# Mutating a nanobody against a PEP-utilising enzyme mobile domain protein

The target was a PEP-utilising enzyme mobile domain-containing protein from Actinomycetota.

Target sequence: MTTIGQGQVAFAGAVEGVVAHADDVQQVFGLMQRPDLDEVILLTESASATAVVPLLAKVRGVICRSGGMTSHLALVSREFGLPCIMGAELEPDEVLEGRRVRLAEDGTIALA

Starting nanobody, numbered sequentially: EVQLQASGGGFVQPGGSLRLSCAASGATFNLLIMGWFRQAPGKEREFVSAIDLRGLDTHYYADSVKGRFTISRDNSKNTVYLQMNSLRAEDTATYYCAWLMLYGPGDPYLYWGQGTQVTVSS

This is the structural model for those sequences.
Amino acid sequence: MTTIGQGQVAFAGAVEGVVAHADDVQQVFGLMQRPDLDEVILLTESASATAVVPLLAKVRGVICRSGGMTSHLALVSREFGLPCIMGAELEPDEVLEGRRVRLAEDGTIALA
Amino acid sequence: EVQLQASGGGFVQPGGSLRLSCAASGATFNLLIMGWFRQAPGKEREFVSAIDLRGLDTHYYADSVKGRFTISRDNSKNTVYLQMNSLRAEDTATYYCAWLMLYGPGDPYLYWGQGTQVTVSS
Repeated sequence: MTTIGQGQVAFAGAVEGVVAHADDVQQVFGLMQRPDLDEVILLTESASATAVVPLLAKVRGVICRSGGMTSHLALVSREFGLPCIMGAELEPDEVLEGRRVRLAEDGTIALA
Repeated sequence: EVQLQASGGGFVQPGGSLRLSCAASGATFNLLIMGWFRQAPGKEREFVSAIDLRGLDTHYYADSVKGRFTISRDNSKNTVYLQMNSLRAEDTATYYCAWLMLYGPGDPYLYWGQGTQVTVSS
């Protein structure tokens, strides 16, 4: 298991899932149509993107590369009881779409 | 219950124009984003355009339609329009509108309207 990043824990949970990017409106609409969202870990760049909020009720976890503990994404994630890591710094710096990852309760992100 | 009514399709020659409408009823207070999608026979449904309805009316376009299609809304109605100019044969498809709605915990929705046919041909 390879650690690829770390962030601030907005809501703790140990979960494993398949990464899907949610950085534009096309990706949000596409994801809303997937039958397997309960296996998905969202990866998004913006903590203030309200378009992703409907996905937060369906996905297994969320990683956001920006924002902090008072962001809208963090607040909504806590309301849903959704494992959420904010301000994530990921290595290597590449697209993780389709990769299986593990979120640890301490904010560690690893390839599964 | 949200109901979506898409209309405005038809037959048009290349270079022509059509205006599609999508009217929503039932839950308009919670509308976040309206999107237009299209599906040609034998192809997967593809994104065309979207408008974010909260405050700034941010507009999104697929590269294939940018500069030719314009999405807009009527402030006095729950209606979003897609103005399609300079139509090409490859724009021939069934066009669908979809509404992404925001609700509190556990209840987000994506709703699809019935399709309207656009045919661009000789």

All structures and binding changes described here were computed, not measured.

## 1. A50Q + L110S

Placed in the starting nanobody, the first parent, A50Q + L110S seemed unfavorable to predicted binding. Binder A50 in CDR2 had rested against target V25, and L110 in CDR3 against target F29 and M32. The variant could not be placed reliably, but polar side chains probably suited these hydrophobic partners poorly. The parent was kept.

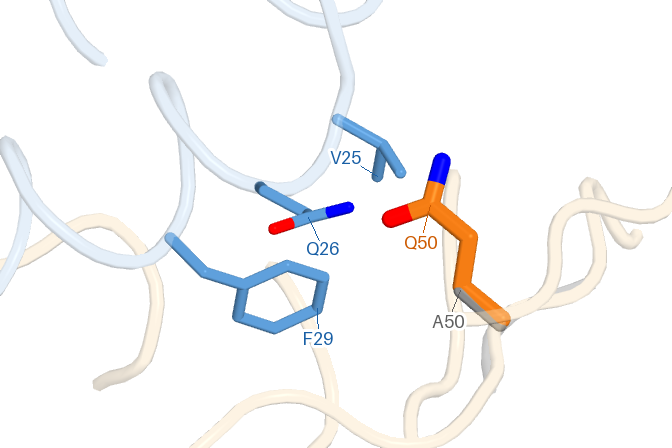
A50Q overlaid on the parent's pose, with the old side chain gray, the new one orange, and target V25, Q26 and F29 blue. Each close-up shows one of several predicted models, with close polar atoms joined by dashes; a bond that most other predictions lack is treated as absent in the text.

## 2. L100N + Y109H

For L100N + Y109H, both in CDR3, the verdict was a predicted loss, and the pair was dropped. Binder L100 had contacted target F29, M32 and P54, whereas Y109 only grazed target M32. No dependable structure emerged, though putting a polar amide in leucine's hydrophobic setting was the likelier cost.

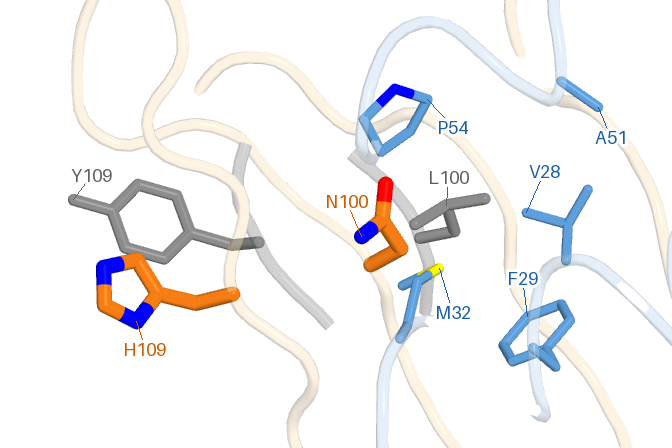
L100N + Y109H with target V28, F29, M32, A51 and P54.

## 3. R54Y + L110R

In modelled binding, R54Y + L110R made the nanobody inferior to the parent, which stayed. Binder R54 in CDR2 had hydrogen-bonded to target T50. The new arrangement was uncertain, but that bond may have broken, and arginine at 110 would have brought a charge toward target F29 and M32.

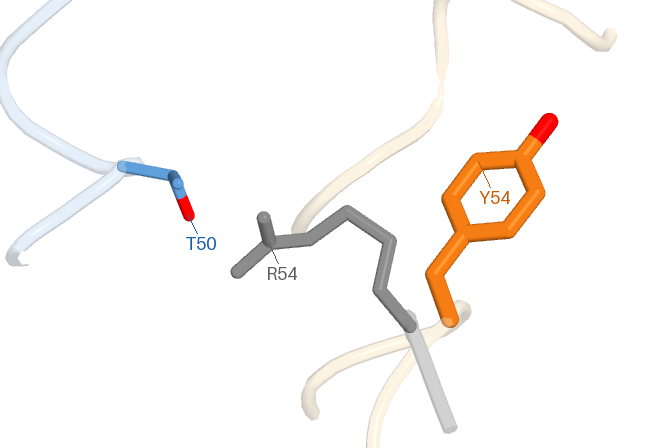
R54Y overlaid on the parent's pose, with target T50.

## 4. G35K + L102I

G35K + L102I appeared to weaken predicted binding and was discarded. Binder G35 in CDR1 had lain at the edge of target F29, and L102 in CDR3 against target V53. Although no trustworthy complex was obtained, a long, charged lysine plausibly fitted badly where there had been no side chain.

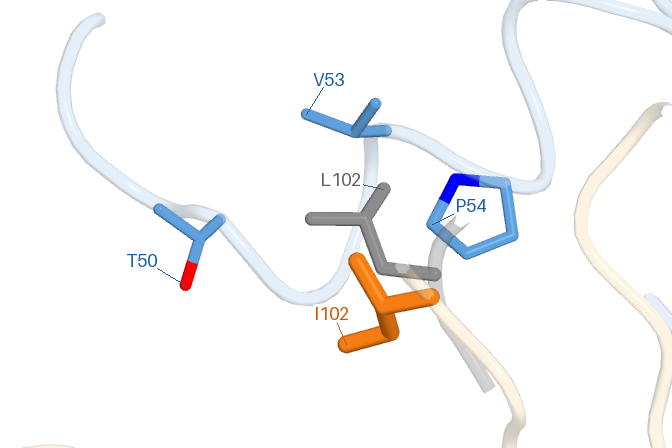
L102I overlaid on the parent's pose, with target T50, V53 and P54.

## 5. G106V + P108V

G106V + P108V in CDR3 returned a computed gain and became the parent. Binder P108 had only brushed target K58, but V108 packed against target M32 and P54 and made a backbone hydrogen bond to K58. Replacing proline frees a backbone NH and loosens the chain, which may have helped the loop settle. Binder V106 scarcely reached target A57. Elsewhere, binder R54 gained contact with target P54 and a hydrogen bond to the T50 backbone, while binder L102 left target V53.

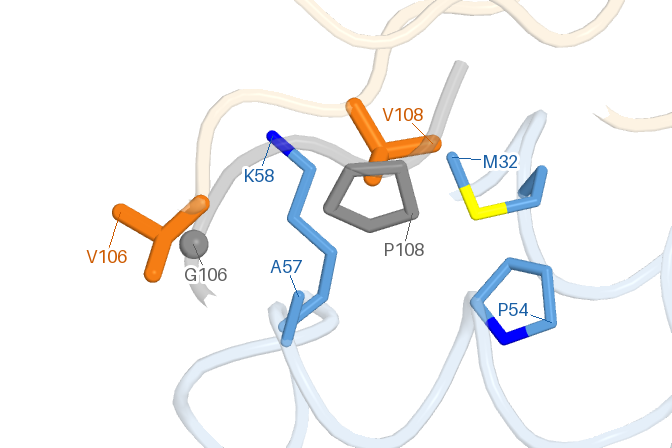
G106V + P108V with target M32, P54, A57 and K58.

## 6. M34N + R54L

M34N + R54L left expected binding on par with the parent and was not adopted. Binder position 34 in CDR1 skimmed target F29 before and after. Binder L54 traded arginine's contacts with target T50 and P54 for packing against V53. Meanwhile, binder D52 hydrogen-bonded to target T50, and binder I33 and L100 reached target P54, perhaps balancing the losses.

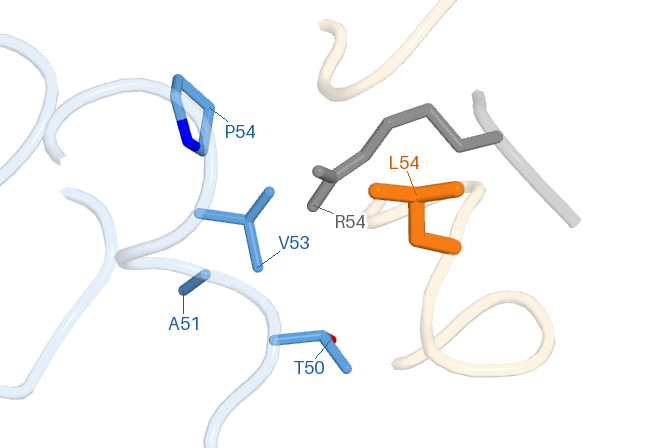
R54L with target T50, A51, V53 and P54.

## 7. D52V + L100I

D52V + L100I seemed favorable to predicted binding and was carried forward. In CDR2, D52 had hardly met target T50, whereas V52 nestled against target V25 and A51. Binder I100 kept target F29 and M32 and added P54, which binder I33 also reached. Binder R54 lost its P54 contact and its hydrogen bond to T50. Removing a charge and extending the hydrophobic surface probably outweighed those losses, though neither mutation was tested alone.

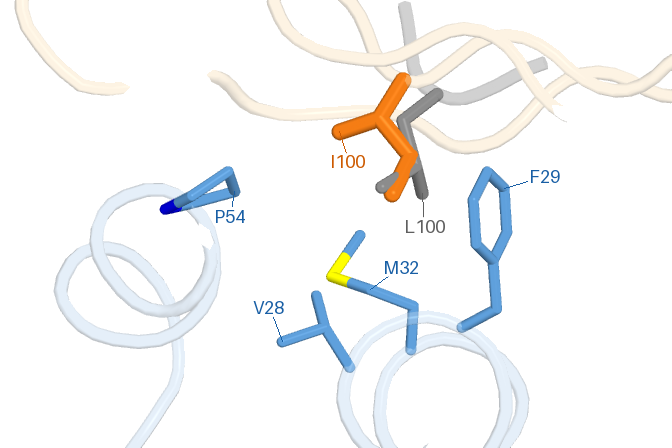
L100I with target V28, F29, M32 and P54.

## 8. Y109N + L110H

The verdict on Y109N + L110H was a large predicted loss, so the parent remained. Binder L110 had covered target F29, M32 and Q33, while Y109 was peripheral. The variant had no well-defined placement, but the more polar histidine was probably a poor substitute for leucine.

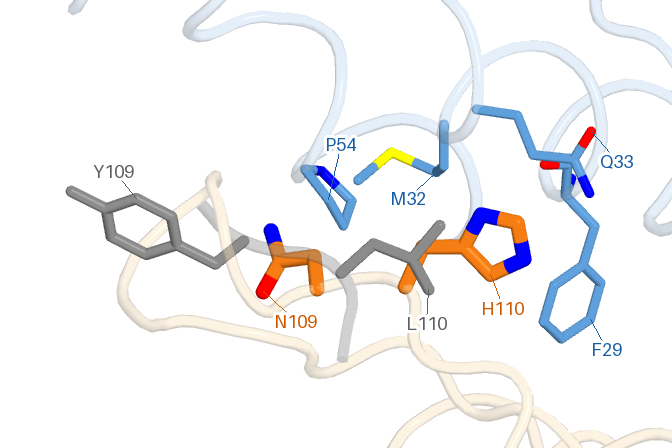
Y109N + L110H with target F29, M32, Q33 and P54.

## 9. L31V + L32F

In computed binding, L31V + L32F in CDR1 roughly matched the parent and was set aside. Binder position 31 made no lasting contact in either form. The larger F32 retained target P54 and added V53, but neighboring binder I33 lost target A51 and P54, possibly cancelling the benefit.

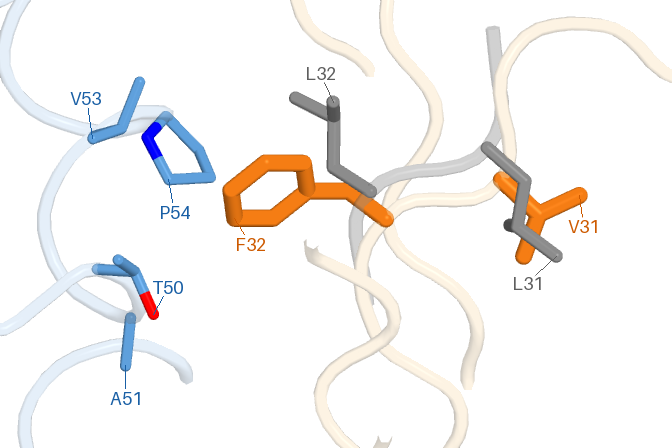
L31V + L32F with target T50, A51, V53 and P54.

## 10. G35F + A98R

G35F + A98R appeared strongly unfavorable to modelled binding and was rejected. Binder A98 in CDR3 had packed against target F29, which binder G35 also bordered. No reliable geometry was found, but these small residues probably left room for the target's ring, and bulky replacements would have crowded it.

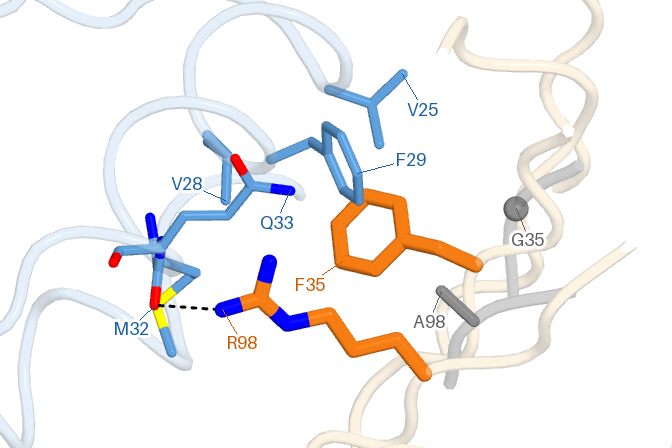
G35F + A98R with target V25, V28, F29, M32 and Q33.

## 11. L31V + V106G

L31V + V106G registered a predicted gain and became the parent. Binder position 31 still had no stable partner. Restoring glycine at 106 gave up valine's packing against target F80 for a glancing contact with A57. However, binder P105 took over target F80, and binder V108 added packing against target K58. A more flexible CDR3 may explain this, although a contribution from L31V could not be excluded.

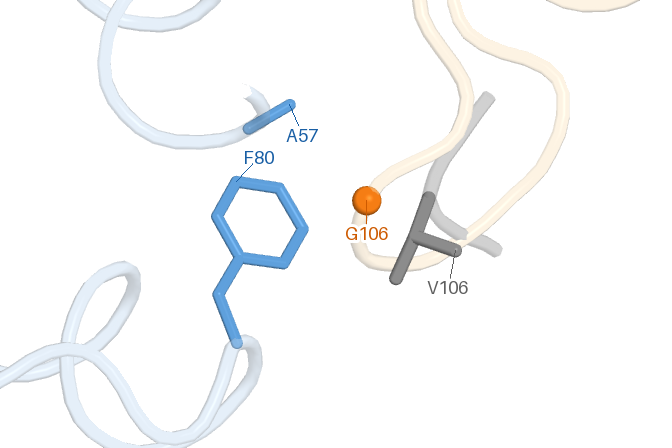
V106G with target A57 and F80.

## 12. P105R + L110Q

In expected binding, P105R + L110Q fell below the parent and was dropped. Binder R105 lost proline's contact with target F80 and only grazed E79. Binder Q110 kept target F29 and M32 and hydrogen-bonded to the F29 backbone, but lost Q33. Binder V108 also stopped packing against target K58. The new hydrogen bond apparently did not repay the lost packing.

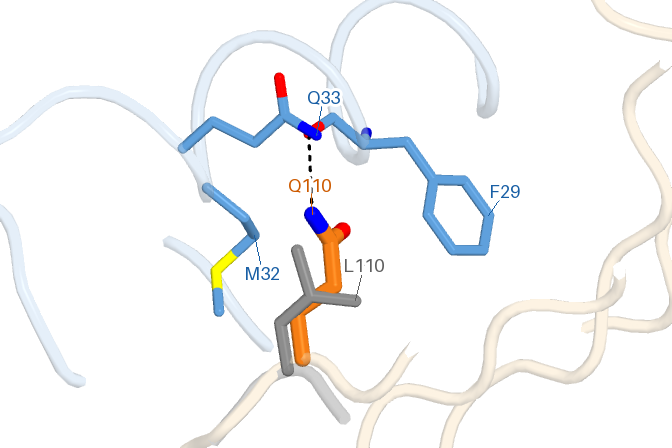
L110Q with target F29, M32 and Q33.

## 13. L32F + L56G

L32F + L56G seemed to strengthen predicted binding and was adopted. Binder L32 had met only target P54, whereas F32 spread across T50, V53 and P54. Binder L102 also gained target P54, while position 56 in CDR2 remained without a lasting contact. The broad ring offered a plausible explanation, but variant 9 had also carried it and was neutral, so L56G or the changed parent may have mattered.

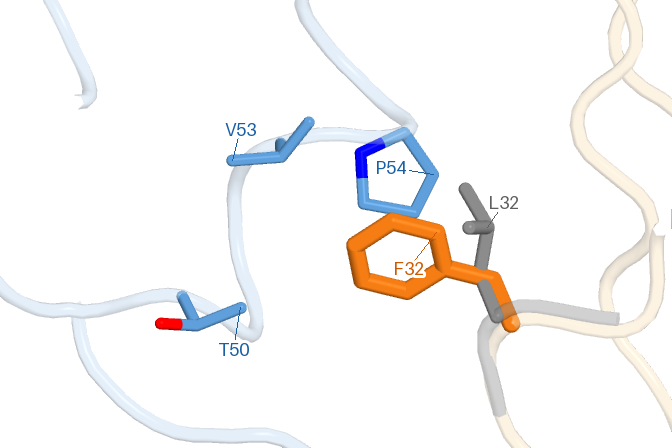
L32F with target T50, V53 and P54.

## 14. I100K + L102P

I100K + L102P produced a large computed loss, and the parent was kept. Binder I100 had contacted target F29, M32 and P54, and binder L102 had bridged target P54 and F80. The variant's position was unresolved. Lysine would likely have buried a charge, and proline may have distorted CDR3.

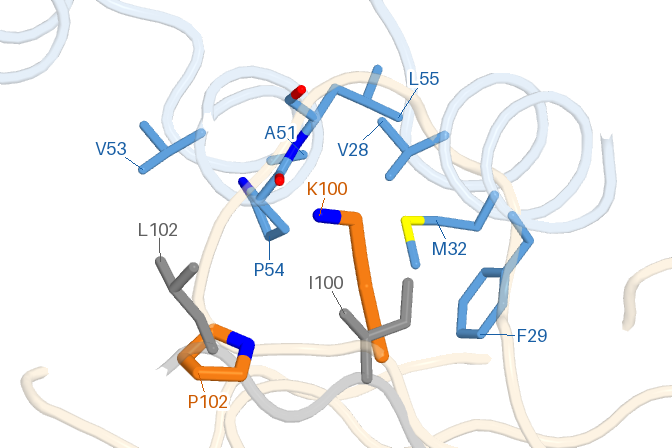
I100K + L102P overlaid on the parent's pose, with target V28, F29, M32, A51, V53, P54 and L55.

## 15. I33L + G35P

In modelled binding, I33L + G35P in CDR1 was far inferior to the parent and was discarded. Binder L33 kept target F29 but lost V25, while binder P35 now pressed against F29. In CDR2, A50, V52 and R54 lost target V25, A51 and T50, respectively, although framework Y60 gained target A51. The altered CDR1 shape may have shifted the neighboring loop off its partners.

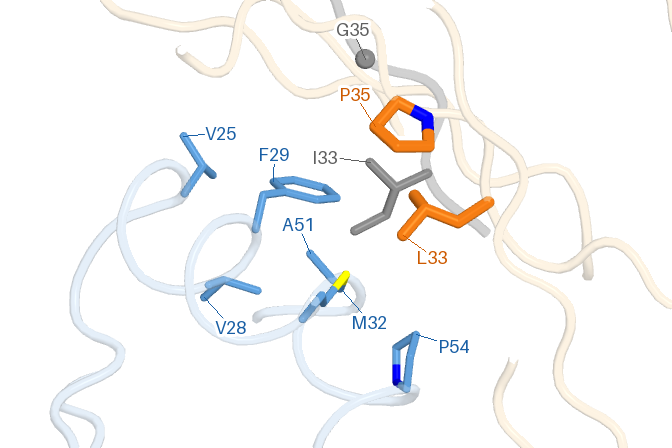
I33L + G35P with target V25, V28, F29, M32, A51 and P54.

## 16. R54N + L102E

R54N + L102E appeared unfavorable to predicted binding and was not retained. Binder N54 still packed against target T50 and added a hydrogen bond, but E102 lost target P54 and F80. Binder F32 and P105 lost target T50 and F80, respectively, and the backbone hydrogen bond between binder G106 and target A57 disappeared. Binder V108 gained one to target K58. A carboxylate probably suited this nonpolar patch poorly.

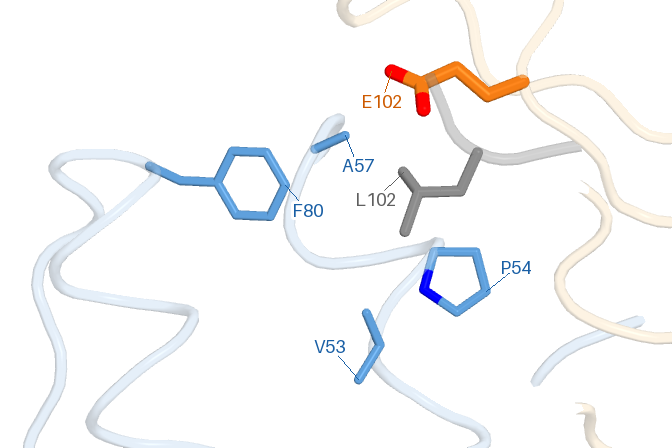
L102E with target V53, P54, A57 and F80.

## What the target favors

Variant 13 was the best design, with predicted binding far better than that of the start. It carried L31V + L32F + D52V + L56G + L100I + P108V.

Final sequence: EVQLQASGGGFVQPGGSLRLSCAASGATFNVFIMGWFRQAPGKEREFVSAIVLRGGDTHYYADSVKGRFTISRDNSKNTVYLQMNSLRAEDTATYYCAWIMLYGPGDVYLYWGQGTQVTVSS

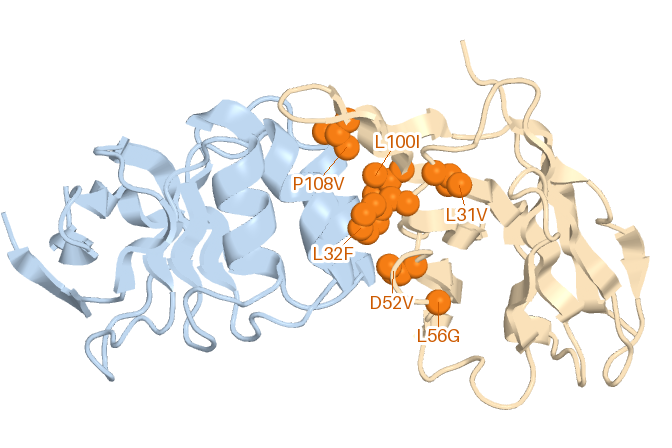
The final complex, with the target pale blue, the binder pale orange, and side chains that differ from the start as orange spheres.

The predictions favored a largely hydrophobic face against the target's helices. In CDR3, this meant aliphatic I100, V108 and L110 around target F29, M32 and P54, with L102 and P105 against target F80 and G106 bonded to the target's backbone at A57. Aromatic F32 and branched I33 and V52 extended the binder's face, supported by framework F37, F47 and Y60. Small residues at binder positions 35, 50 and 98 appeared to leave room for target V25 and F29.

The predictions disfavored variants with polar or charged residues at binder positions 100, 102 or 110, and every variant that replaced G35. Because all mutations came in pairs, these preferences remained inferences about individual positions.